A minibinder against Endonuclease I, one change at a time

The residue to look at first on this target is a proline. It sits in a short loop between two strand segments, next to an alanine, and it gives a binder a small, rigid, greasy spot to press on. Around it the surface is mixed: a helix offering methionine and leucine side chains alongside glutamate and glutamine, then a tryptophan, then several lysines and arginines. A binder here has to be nonpolar in some places and correctly charged in others.

The target is Endonuclease I, a DNA-cutting enzyme, and the sequence used may be only one domain of it. Every structure and every verdict on binding below came out of a computer model, and nothing was measured in a lab.

Target sequence: MAWPRYANGKARALAKGYRSGLEERIAKELEDAQVPVLYEVDKITYTQPAKVRKYTPDFKLPNGIYVETKGRFLAEDRMKHLLIQEQHPHIDIRFVFSNSKSPITKGSKTTYADWCNKNGFLFADKHIPMDWIFEPQKETPCPKNRTSKTRS

Starting binder, 68 residues: QSELLKKFERLMREAVISYRNEGSVPPDELKELISMAEALANGSSGNDREYYLFAASEFKKMLKKAEQ

A model of the two together, with the target as the first chain:
């Protein structure tokens, strides 16, 4: 029997086991590129002063790059990733935004892209860049600030 | 506002380092983090406001414990 039609992308994503339409689209793109879909396969612990917390990246690429998909990039999300970057400098986490030109808060001149650039995070809009999928696996420590950016 | 956010983010990283190395965060750092979190909450709405208020509350608990 055919899958039922859904009123919105979030409902379709949940029926397929994803948490958002963006996640479902990214998973399909990985499938179409014949890249294994490693969805929520790892947990990363980190400290937010006085507490140990867990973070599960959305996707893991076979080369060890983690991809986090974000429609909204909230203050709590931004702080979480700063703390993870500080505590796990060798874990490579990159963002795929619905719209990286969105302001970090209403009325802010700082966008998600500006925040990522300032803090040394690689990002793309809407799609995982093919460059990330085929990047060789790294064995060296991740630099504090990356100088190259992935096209989106 | 933008400079306040950058300073808060930097001090949070420093607080993690202090906690990991010393087992505590210096009271003066906690007081500064509380003040900044409250100011950021006042300039925020929705989930961001709730997050900053929660952060301020957590730092106040840490400060009160240090004063006992």
């Amino acid at each position: 029997m055919a899958w039922p039609r859904y009123a919105n992308g979030k409902a379709r994503a949940l029926a397929k086991g994803y948490r958002s339409g963006l996640e479902e689209r990214i998973a399909k793109e990985l499938e179409d590129a014949q890249v294994p879909v490693l969805y929520e396969v790892d947990k990363i612990t980190y400290t937010q002063p006085a507490k140990v917390r867990k973070y599960t990246p959305d996707f893991k690429l076979p080369n060890g790059i983690y991809v986090e998909t974000k429609g909204r990039f909230l203050a709590e999300d931004r702080m979480k990733h700063l703390l993870i970057q500080e505590q796990h400098p060798h874990i490579d986490i990159r963002f795929v935004f619905s719209n990286s030109k969105s302001p970090i808060t209403k009325g802010s001149k700082t966008t998600y892209a500006d925040w990522c650039n300032k803090n040394g995070f690689l990002f793309a809009d809407k799609h995982i860049p093919m460059d990330w999928i085929f990047e060789p696996q790294k064995e060296t420590p991740c630099p504090k600030n990356r100088t190259s950016k992935t096209r989106s | 506002q933008s400079e306040l956010l950058k300073k808060f983010e930097r001090l949070m990283r420093e607080a993690v380092i202090s906690y990991r190395n010393e087992g505590s965060v210096p009271p003066d750092e906690l007081k500064e983090l509380i003040s900044m979190a409250e100011a950021l909450a006042n300039g925020s709405s929705g989930n961001d406001r709730e997050y900053y208020l929660f952060a301020a509350s957590e730092f106040k608990k840490m400060l009160k414990k240090a004063e006992q």

The proline is Pro49 of the target and its neighbor is Ala50. In the starting model, the binder's helix 1 and helix 3 carried the interface. Val16 and Met62 of the binder pressed on Pro49, Phe8 and Met12 sat on the target's Met79, and Glu9 hydrogen-bonded to its Trp115. Each round below changed the best design so far, which I'll call the incumbent. Try guessing each result before reading on.

Round 1 was L5D. Leu5 is near the start of the binder's helix 1, and it made only slight contact with the target's Arg78 and Ile104. Given L5D, the model would expect binding that is greatly diminished, so the starting design stayed the incumbent. The modelled complex was too uncertain to read new contacts from. An acid near Arg78 looks reasonable on charge, so the old contacts don't explain the size of the predicted loss.

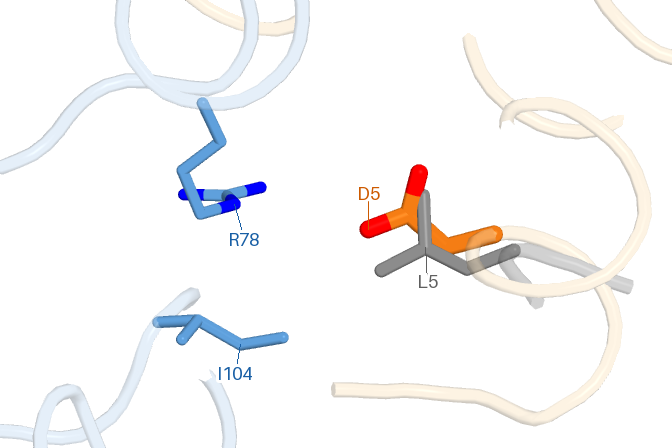
Close-up of L5D laid onto the earlier design's pose, with the old side chain gray, the new one orange, and target residues Arg78 and Ile104 blue. Dashes in these pictures mark polar contacts in a single prediction; the text goes by what most predictions agree on, which may be fewer bonds.

Round 2 was I17V, further along helix 1. Ile17 lay against the target's Glu86. What I17V produced, where the target is concerned, was predicted binding about equal to the incumbent's, and the change was not carried forward. Val17 still lay against Glu86. The likely reason is that valine is also nonpolar and only slightly smaller.

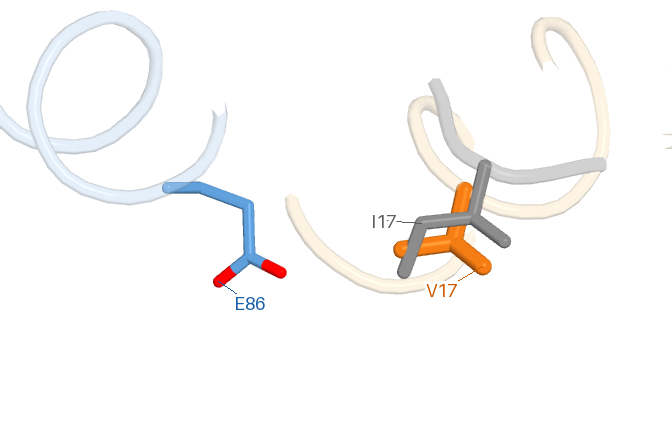
Close-up of I17V with target residue Glu86.

Round 3 was V16D. Val16 of helix 1 packed against three target residues, Pro49, Leu83 and Gln87. With V16D, the predicted hold of the binder on the target loosened badly, and the incumbent stayed. No trustworthy placement came out, so there were no new contacts to compare. The probable cause is a negative charge put where the binder had been meeting nonpolar Pro49 and Leu83.

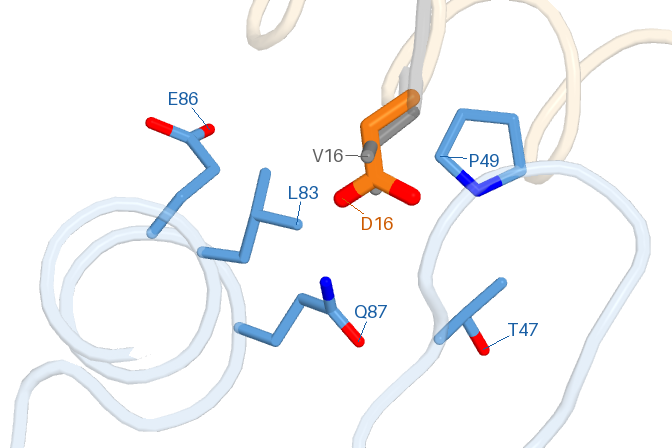
Close-up of V16D laid onto the earlier design's pose, with target residues Thr47, Pro49, Leu83, Glu86 and Gln87.

Round 4 made four changes together: K6E, E58G, F59L and M62V. Lys6 of helix 1 lay along the target's Lys118, two positive charges close together. On helix 3, Glu58 formed a salt bridge with the target's Lys51, Phe59 just grazed Pro49, and Met62 packed on Pro49 and Ala50. The four together made a binder likely much poorer than the incumbent, which was kept. The model gave no reliable interface for any of the four positions. Glycine can't form the salt bridge that Glu58 made, which may have contributed, but the round can't divide the blame.

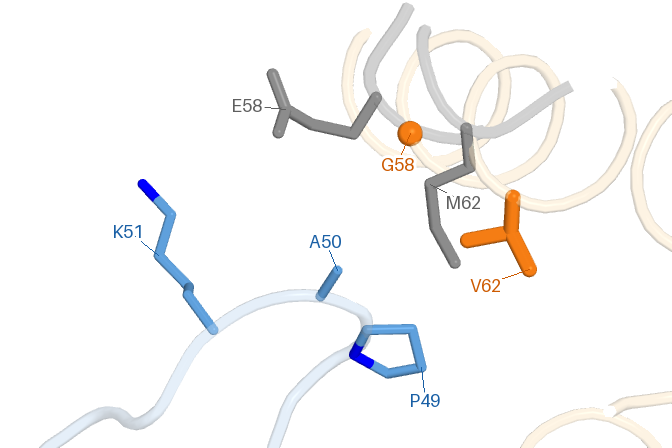
Close-up of M62V and E58G with target residues Pro49, Ala50 and Lys51.

Round 5 was another set of four: K6R, R13W, A15S and D48A. Lys6 was still beside Lys118. Arg13 of helix 1 packed on the target's Leu82 and hydrogen-bonded to its Gln85. Ala15 had a faint contact with Pro49. Asp48 of helix 3 packed on Ala75 and hydrogen-bonded to that residue's backbone. The predicted affinity call for the set was down, and by a lot, so the incumbent stood. Contacts could not be read with any confidence. Alanine at 48 has no acid group to keep the hydrogen bond, which is one plausible contributor among four changes.

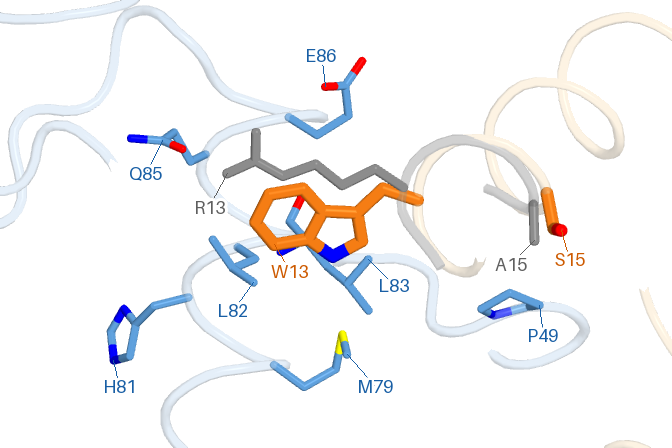
Close-up of R13W and A15S laid onto the earlier design's pose, with target residues Pro49, Met79, His81, Leu82, Leu83, Gln85 and Glu86.

Round 6 was F8I. Phe8, on helix 1, packed on the target's Met79. Given F8I, the model would expect much weaker binding, and the incumbent was retained. The new pose was too doubtful to interpret. Isoleucine is nonpolar too, so greasiness alone isn't enough here; the likelier issue is the loss of the larger, aromatic side chain.

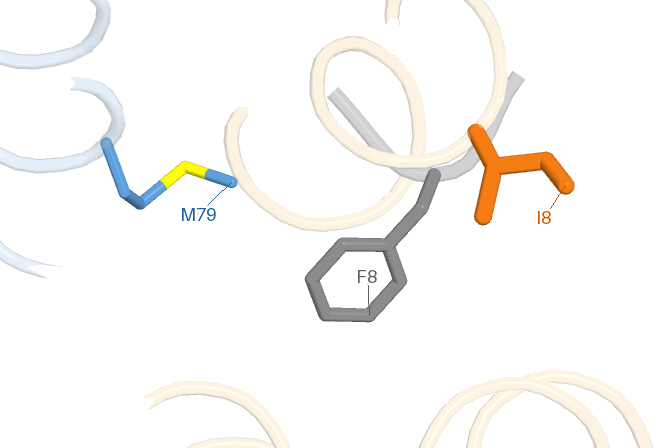
Close-up of F8I laid onto the earlier design's pose, with target residue Met79.

Round 7 was K6Q, this time with nothing else changed. Lys6 packed on the target's Lys118 despite the matching charge. What K6Q produced, where the target is concerned, was tighter predicted binding, and the design carrying Gln6 became the incumbent. Gln6 kept only a light contact with Lys118. Glutamine is neutral, so a plausible reason is that two positive charges no longer sat side by side.

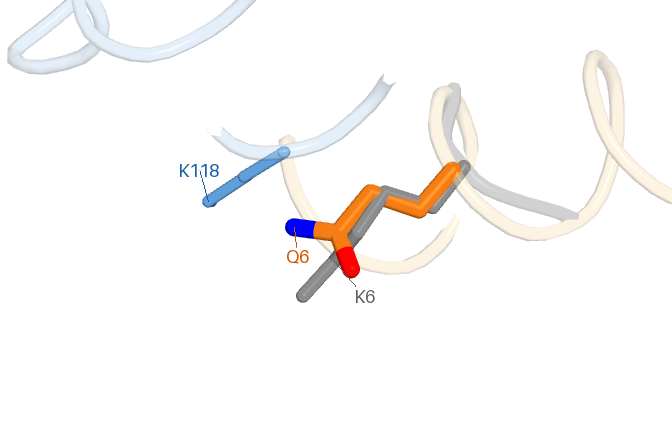
Close-up of K6Q with target residue Lys118.

Round 8 was E9V, made on the Gln6 design. Glu9 of helix 1 packed on the target's Leu82 and Trp115 and also hydrogen-bonded to Trp115. With E9V, the predicted hold on the target loosened severely, and the Gln6 design remained the incumbent. Nothing dependable could be said about where Val9 ended up. Valine can still pack but has no polar group in its side chain, so the lost hydrogen bond is the natural suspect.

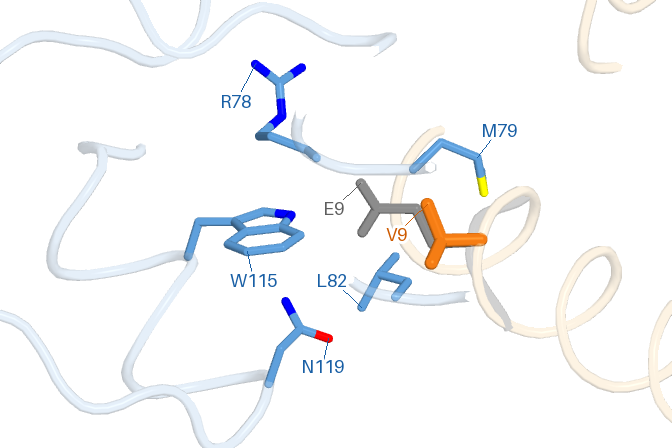
Close-up of E9V laid onto the earlier design's pose, with target residues Arg78, Met79, Leu82, Trp115 and Asn119.

Round 9 was R13E. In this incumbent, Arg13 packed on the target's Leu82, on a helix that also carries Glu86. R13E likely made a far poorer binder than the incumbent, which held its place. The model did not settle on a believable complex. The change swaps a positive charge for a negative one near the target's own acid, and repulsion is the simplest inference.

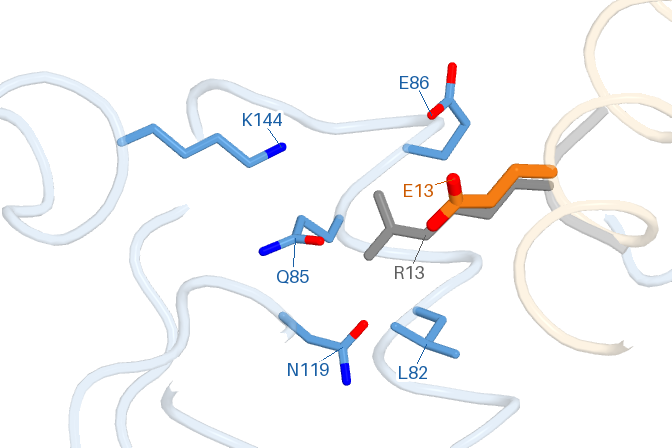
Close-up of R13E laid onto the earlier design's pose, with target residues Leu82, Gln85, Glu86, Asn119 and Lys144.

Round 10 combined Q6W, E9Y, M12W and M62F, putting an aromatic residue at all four positions. Gln6 touched Lys118 lightly, Glu9 packed on Leu82 and Trp115 with its hydrogen bond to the latter, Met12 packed on the target's Met79 and Leu83, and Met62 packed on Pro49. The predicted affinity call was sharply down, and the incumbent was unchanged. Again, no contacts could be trusted. Three of the new side chains are much bulkier than the ones they replaced, so crowding is possible, but the changes were never separated.

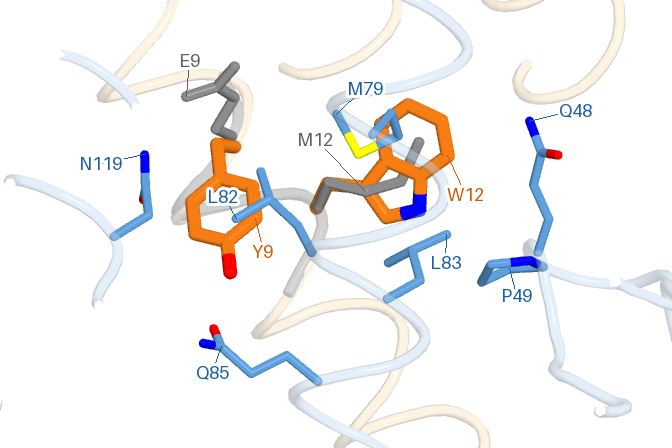
Close-up of E9Y and M12W laid onto the earlier design's pose, with target residues Gln48, Pro49, Met79, Leu82, Leu83, Gln85 and Asn119.

Round 11 combined Q6K, I17V, R20K and F59D. Gln6 had its light contact with Lys118, Ile17 lay against Glu86, Arg20 of helix 1 packed on the target's Gln87, and Phe59 had no lasting contact with the target. Given this set, the model would expect improved binding, and the whole set was carried forward as the new incumbent. Lys6 was once more near Lys118, Val17 only skimmed Glu86, Lys20 still packed on Gln87, and Asp59 touched nothing steadily. Met12 also lost its packing on Leu83. These contacts don't explain the gain, and no single change can be given the credit.

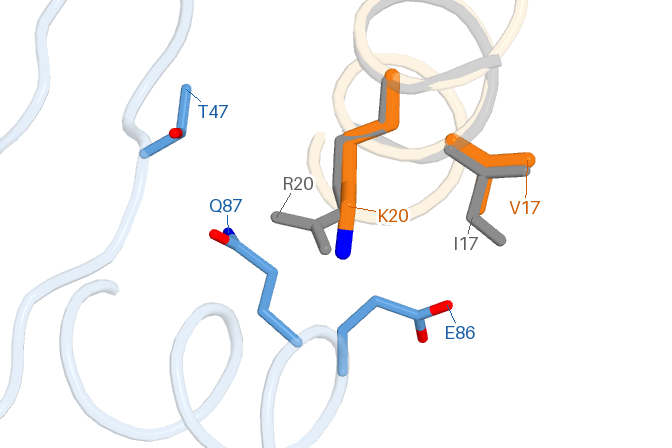
Close-up of R20K and I17V with target residues Thr47, Glu86 and Gln87.

Round 12 was R13K. Arg13 packed on Leu82 and hydrogen-bonded to Gln85. What R13K produced, where the target is concerned, was roughly unaltered predicted binding, so the incumbent kept its arginine. Lys13 still packed on Leu82, but the hydrogen bond to Gln85 was gone. Elsewhere Met12 picked up Leu83 and Val25, in a loop of the binder, picked up Pro49. Lysine keeps the positive charge, which probably matters more here than the exact side chain.

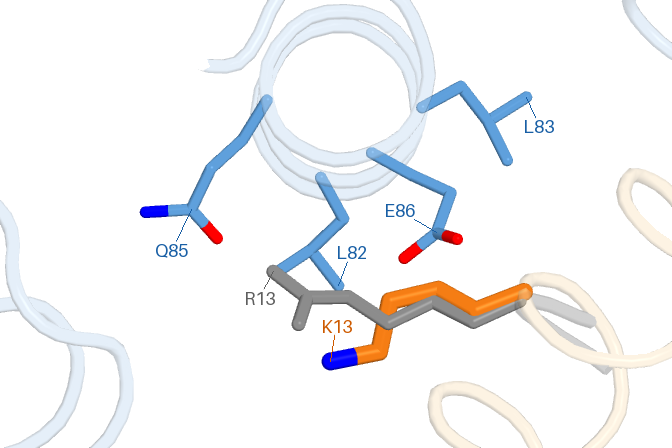
Close-up of R13K with target residues Leu82, Leu83, Gln85 and Glu86.

Round 13 was Y52L. Tyr52, on helix 3, packed on the target's Ala75. With Y52L, the predicted hold on the target loosened by a wide margin, and the incumbent stayed put. The resulting complex was too uncertain to describe. Leucine is nonpolar but smaller and not aromatic, so the loss of tyrosine's broad ring is a fair guess at the cause.

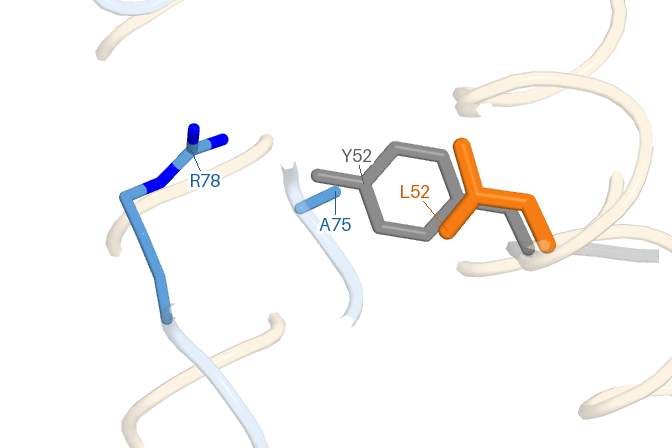
Close-up of Y52L with target residues Ala75 and Arg78.

Round 14 was M62I. Met62 of helix 3 packed on Pro49. M62I likely made a poorer binder than the incumbent, a plain predicted loss, and was dropped. Ile62 had only marginal contact with Pro49 and Ala50. Methionine's longer, more flexible side chain probably covers this spot better than a branched one.

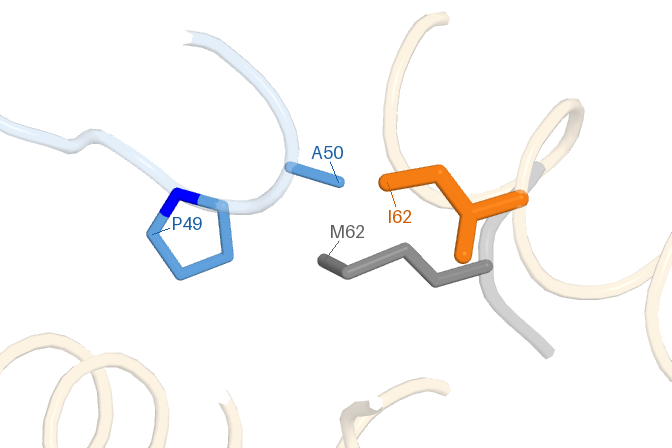
Close-up of M62I with target residues Pro49 and Ala50.

Round 15 was L5D, the change from round 1, now made on an incumbent carrying Val17, Lys20 and Asp59. Leu5 again made slight contact with Arg78 and Ile104. The predicted affinity call was up, and the design with Asp5 became the incumbent. Asp5 itself touched the same two residues just as lightly. The visible gain was at the binder's first residue: Gln1 now packed on the target's Ile104 and Thr110, with a hydrogen bond from its backbone to Thr110. Tyr19 lost its packing on Thr47. The new Gln1 contacts may account for the improvement, but they don't say why the same change did so badly in the starting design.

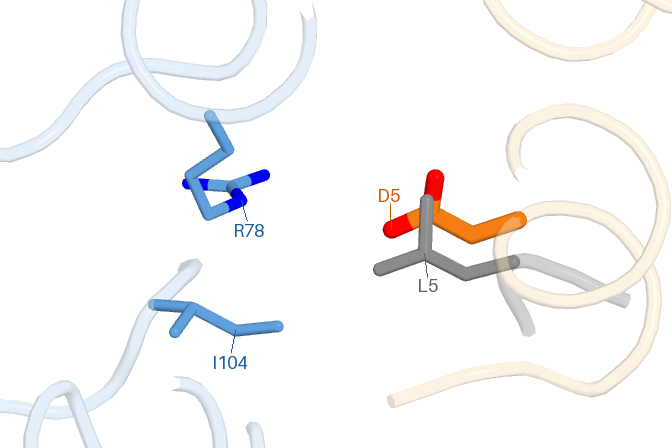
Close-up of L5D with target residues Arg78 and Ile104.

Round 16 was Q1D. Gln1, in the loop ahead of helix 1, packed on Ile104 and Thr110, made backbone hydrogen bonds to Ser108 and Thr110, and hydrogen-bonded to Lys118. Given Q1D, the model would expect far weaker binding, and the incumbent kept Gln1. Asp1 held no steady contact with the target. Tyr19 regained Thr47, Lys20 packed on Gln87 and Glu58 formed its salt bridge with Lys51, while Met12 and Ala15 lost Pro49 and Val17 lost Glu86. An acid might have been expected to suit Lys118, but aspartate is shorter than glutamine, and the whole cluster of Gln1 contacts disappeared.

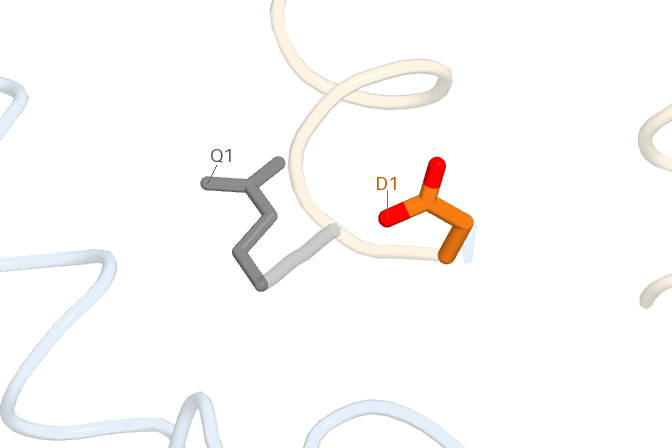
Close-up of Q1D with the old binder laid onto the new pose, where no target residue is close enough to be drawn.

Round 17 was D48E. Asp48 packed on Ala75 and hydrogen-bonded to its backbone. What D48E produced, where the target is concerned, was much weaker predicted binding, so the incumbent stayed. No firm pose emerged for Glu48. The charge is the same and the side chain only slightly longer, so the likely problem is fit.

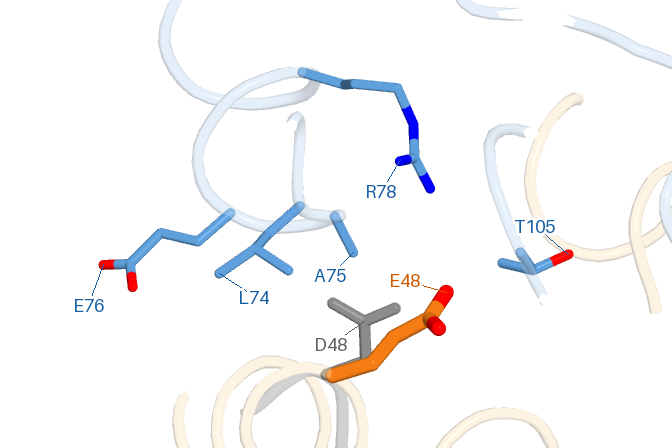
Close-up of D48E laid onto the earlier design's pose, with target residues Leu74, Ala75, Glu76, Arg78 and Thr105.

Round 18 combined Q1T, R13E, Y19V and Y52L. Gln1 had the contacts just described. Arg13 packed on Leu82, hydrogen-bonded to Gln85 and formed a salt bridge with Glu86. Tyr19 packed on Pro49 and Ala50, and Tyr52 on Ala75. With all four, the predicted hold on the target loosened drastically, and the incumbent survived. The model offered no interface worth reading. R13E and Y52L had each done badly alone in earlier incumbents, so the result is no surprise, but it says little about Q1T or Y19V individually.

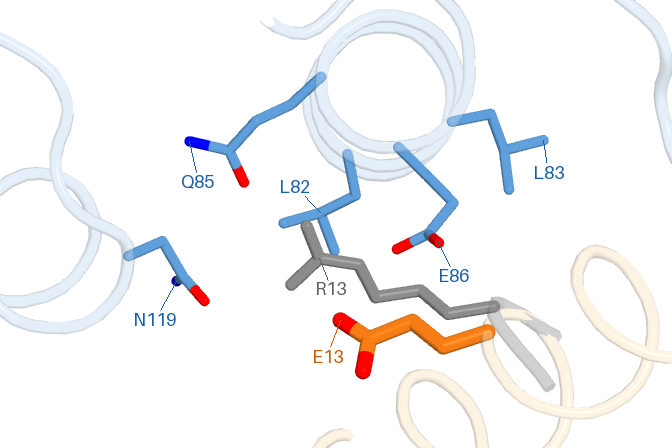
Close-up of R13E laid onto the earlier design's pose, with target residues Leu82, Leu83, Gln85, Glu86 and Asn119.

The best design overall was therefore the one from round 15. It differs from the start by L5D, I17V, R20K and F59D, and its predicted binding is far better than the starting design's.

Final binder: QSELDKKFERLMREAVVSYKNEGSVPPDELKELISMAEALANGSSGNDREYYLFAASEDKKMLKKAEQ

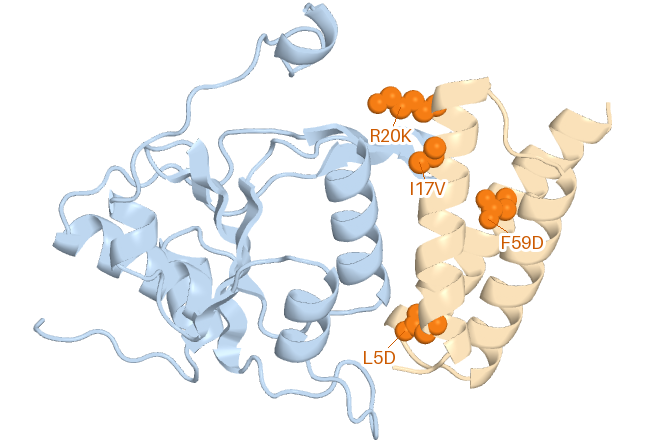
The whole final complex, target pale blue and binder pale orange, with the side chains that differ from the start shown as orange spheres.

So what does this target want from a binder? The predictions favor a nonpolar patch over Pro49 and Ala50, with valine at 16 and methionine at 62. A charge at 16 was strongly disfavored and isoleucine at 62 was a plain step down; valine and phenylalanine at 62 were tried only within losing groups. They favor phenylalanine at 8 against Met79 and tyrosine at 52 against Ala75, since a smaller aliphatic residue did badly at each.

The polar positions look just as demanding. Position 9 favors glutamate, which can hydrogen-bond to Trp115. Position 13 favors a positive charge near Glu86: arginine and lysine came out about even, while glutamate did badly alone and again in a group. Position 48 favors aspartate, since even glutamate was much worse. Once Gln1 had settled among Ile104, Ser108, Thr110 and Lys118, replacing it with aspartate was costly.

Some positions are looser. Isoleucine and valine were about equal at 17 in the one direct test. Position 6 is unsettled: glutamine beat lysine alone, yet lysine came back within a group that improved. Position 5 depends on its surroundings, as aspartate there lost in one design and won in another. What to avoid, on these predictions, is an acid at 13 or 16, trimming the aromatics at 8 and 52, and assuming that a change rejected in one design will fail in the next.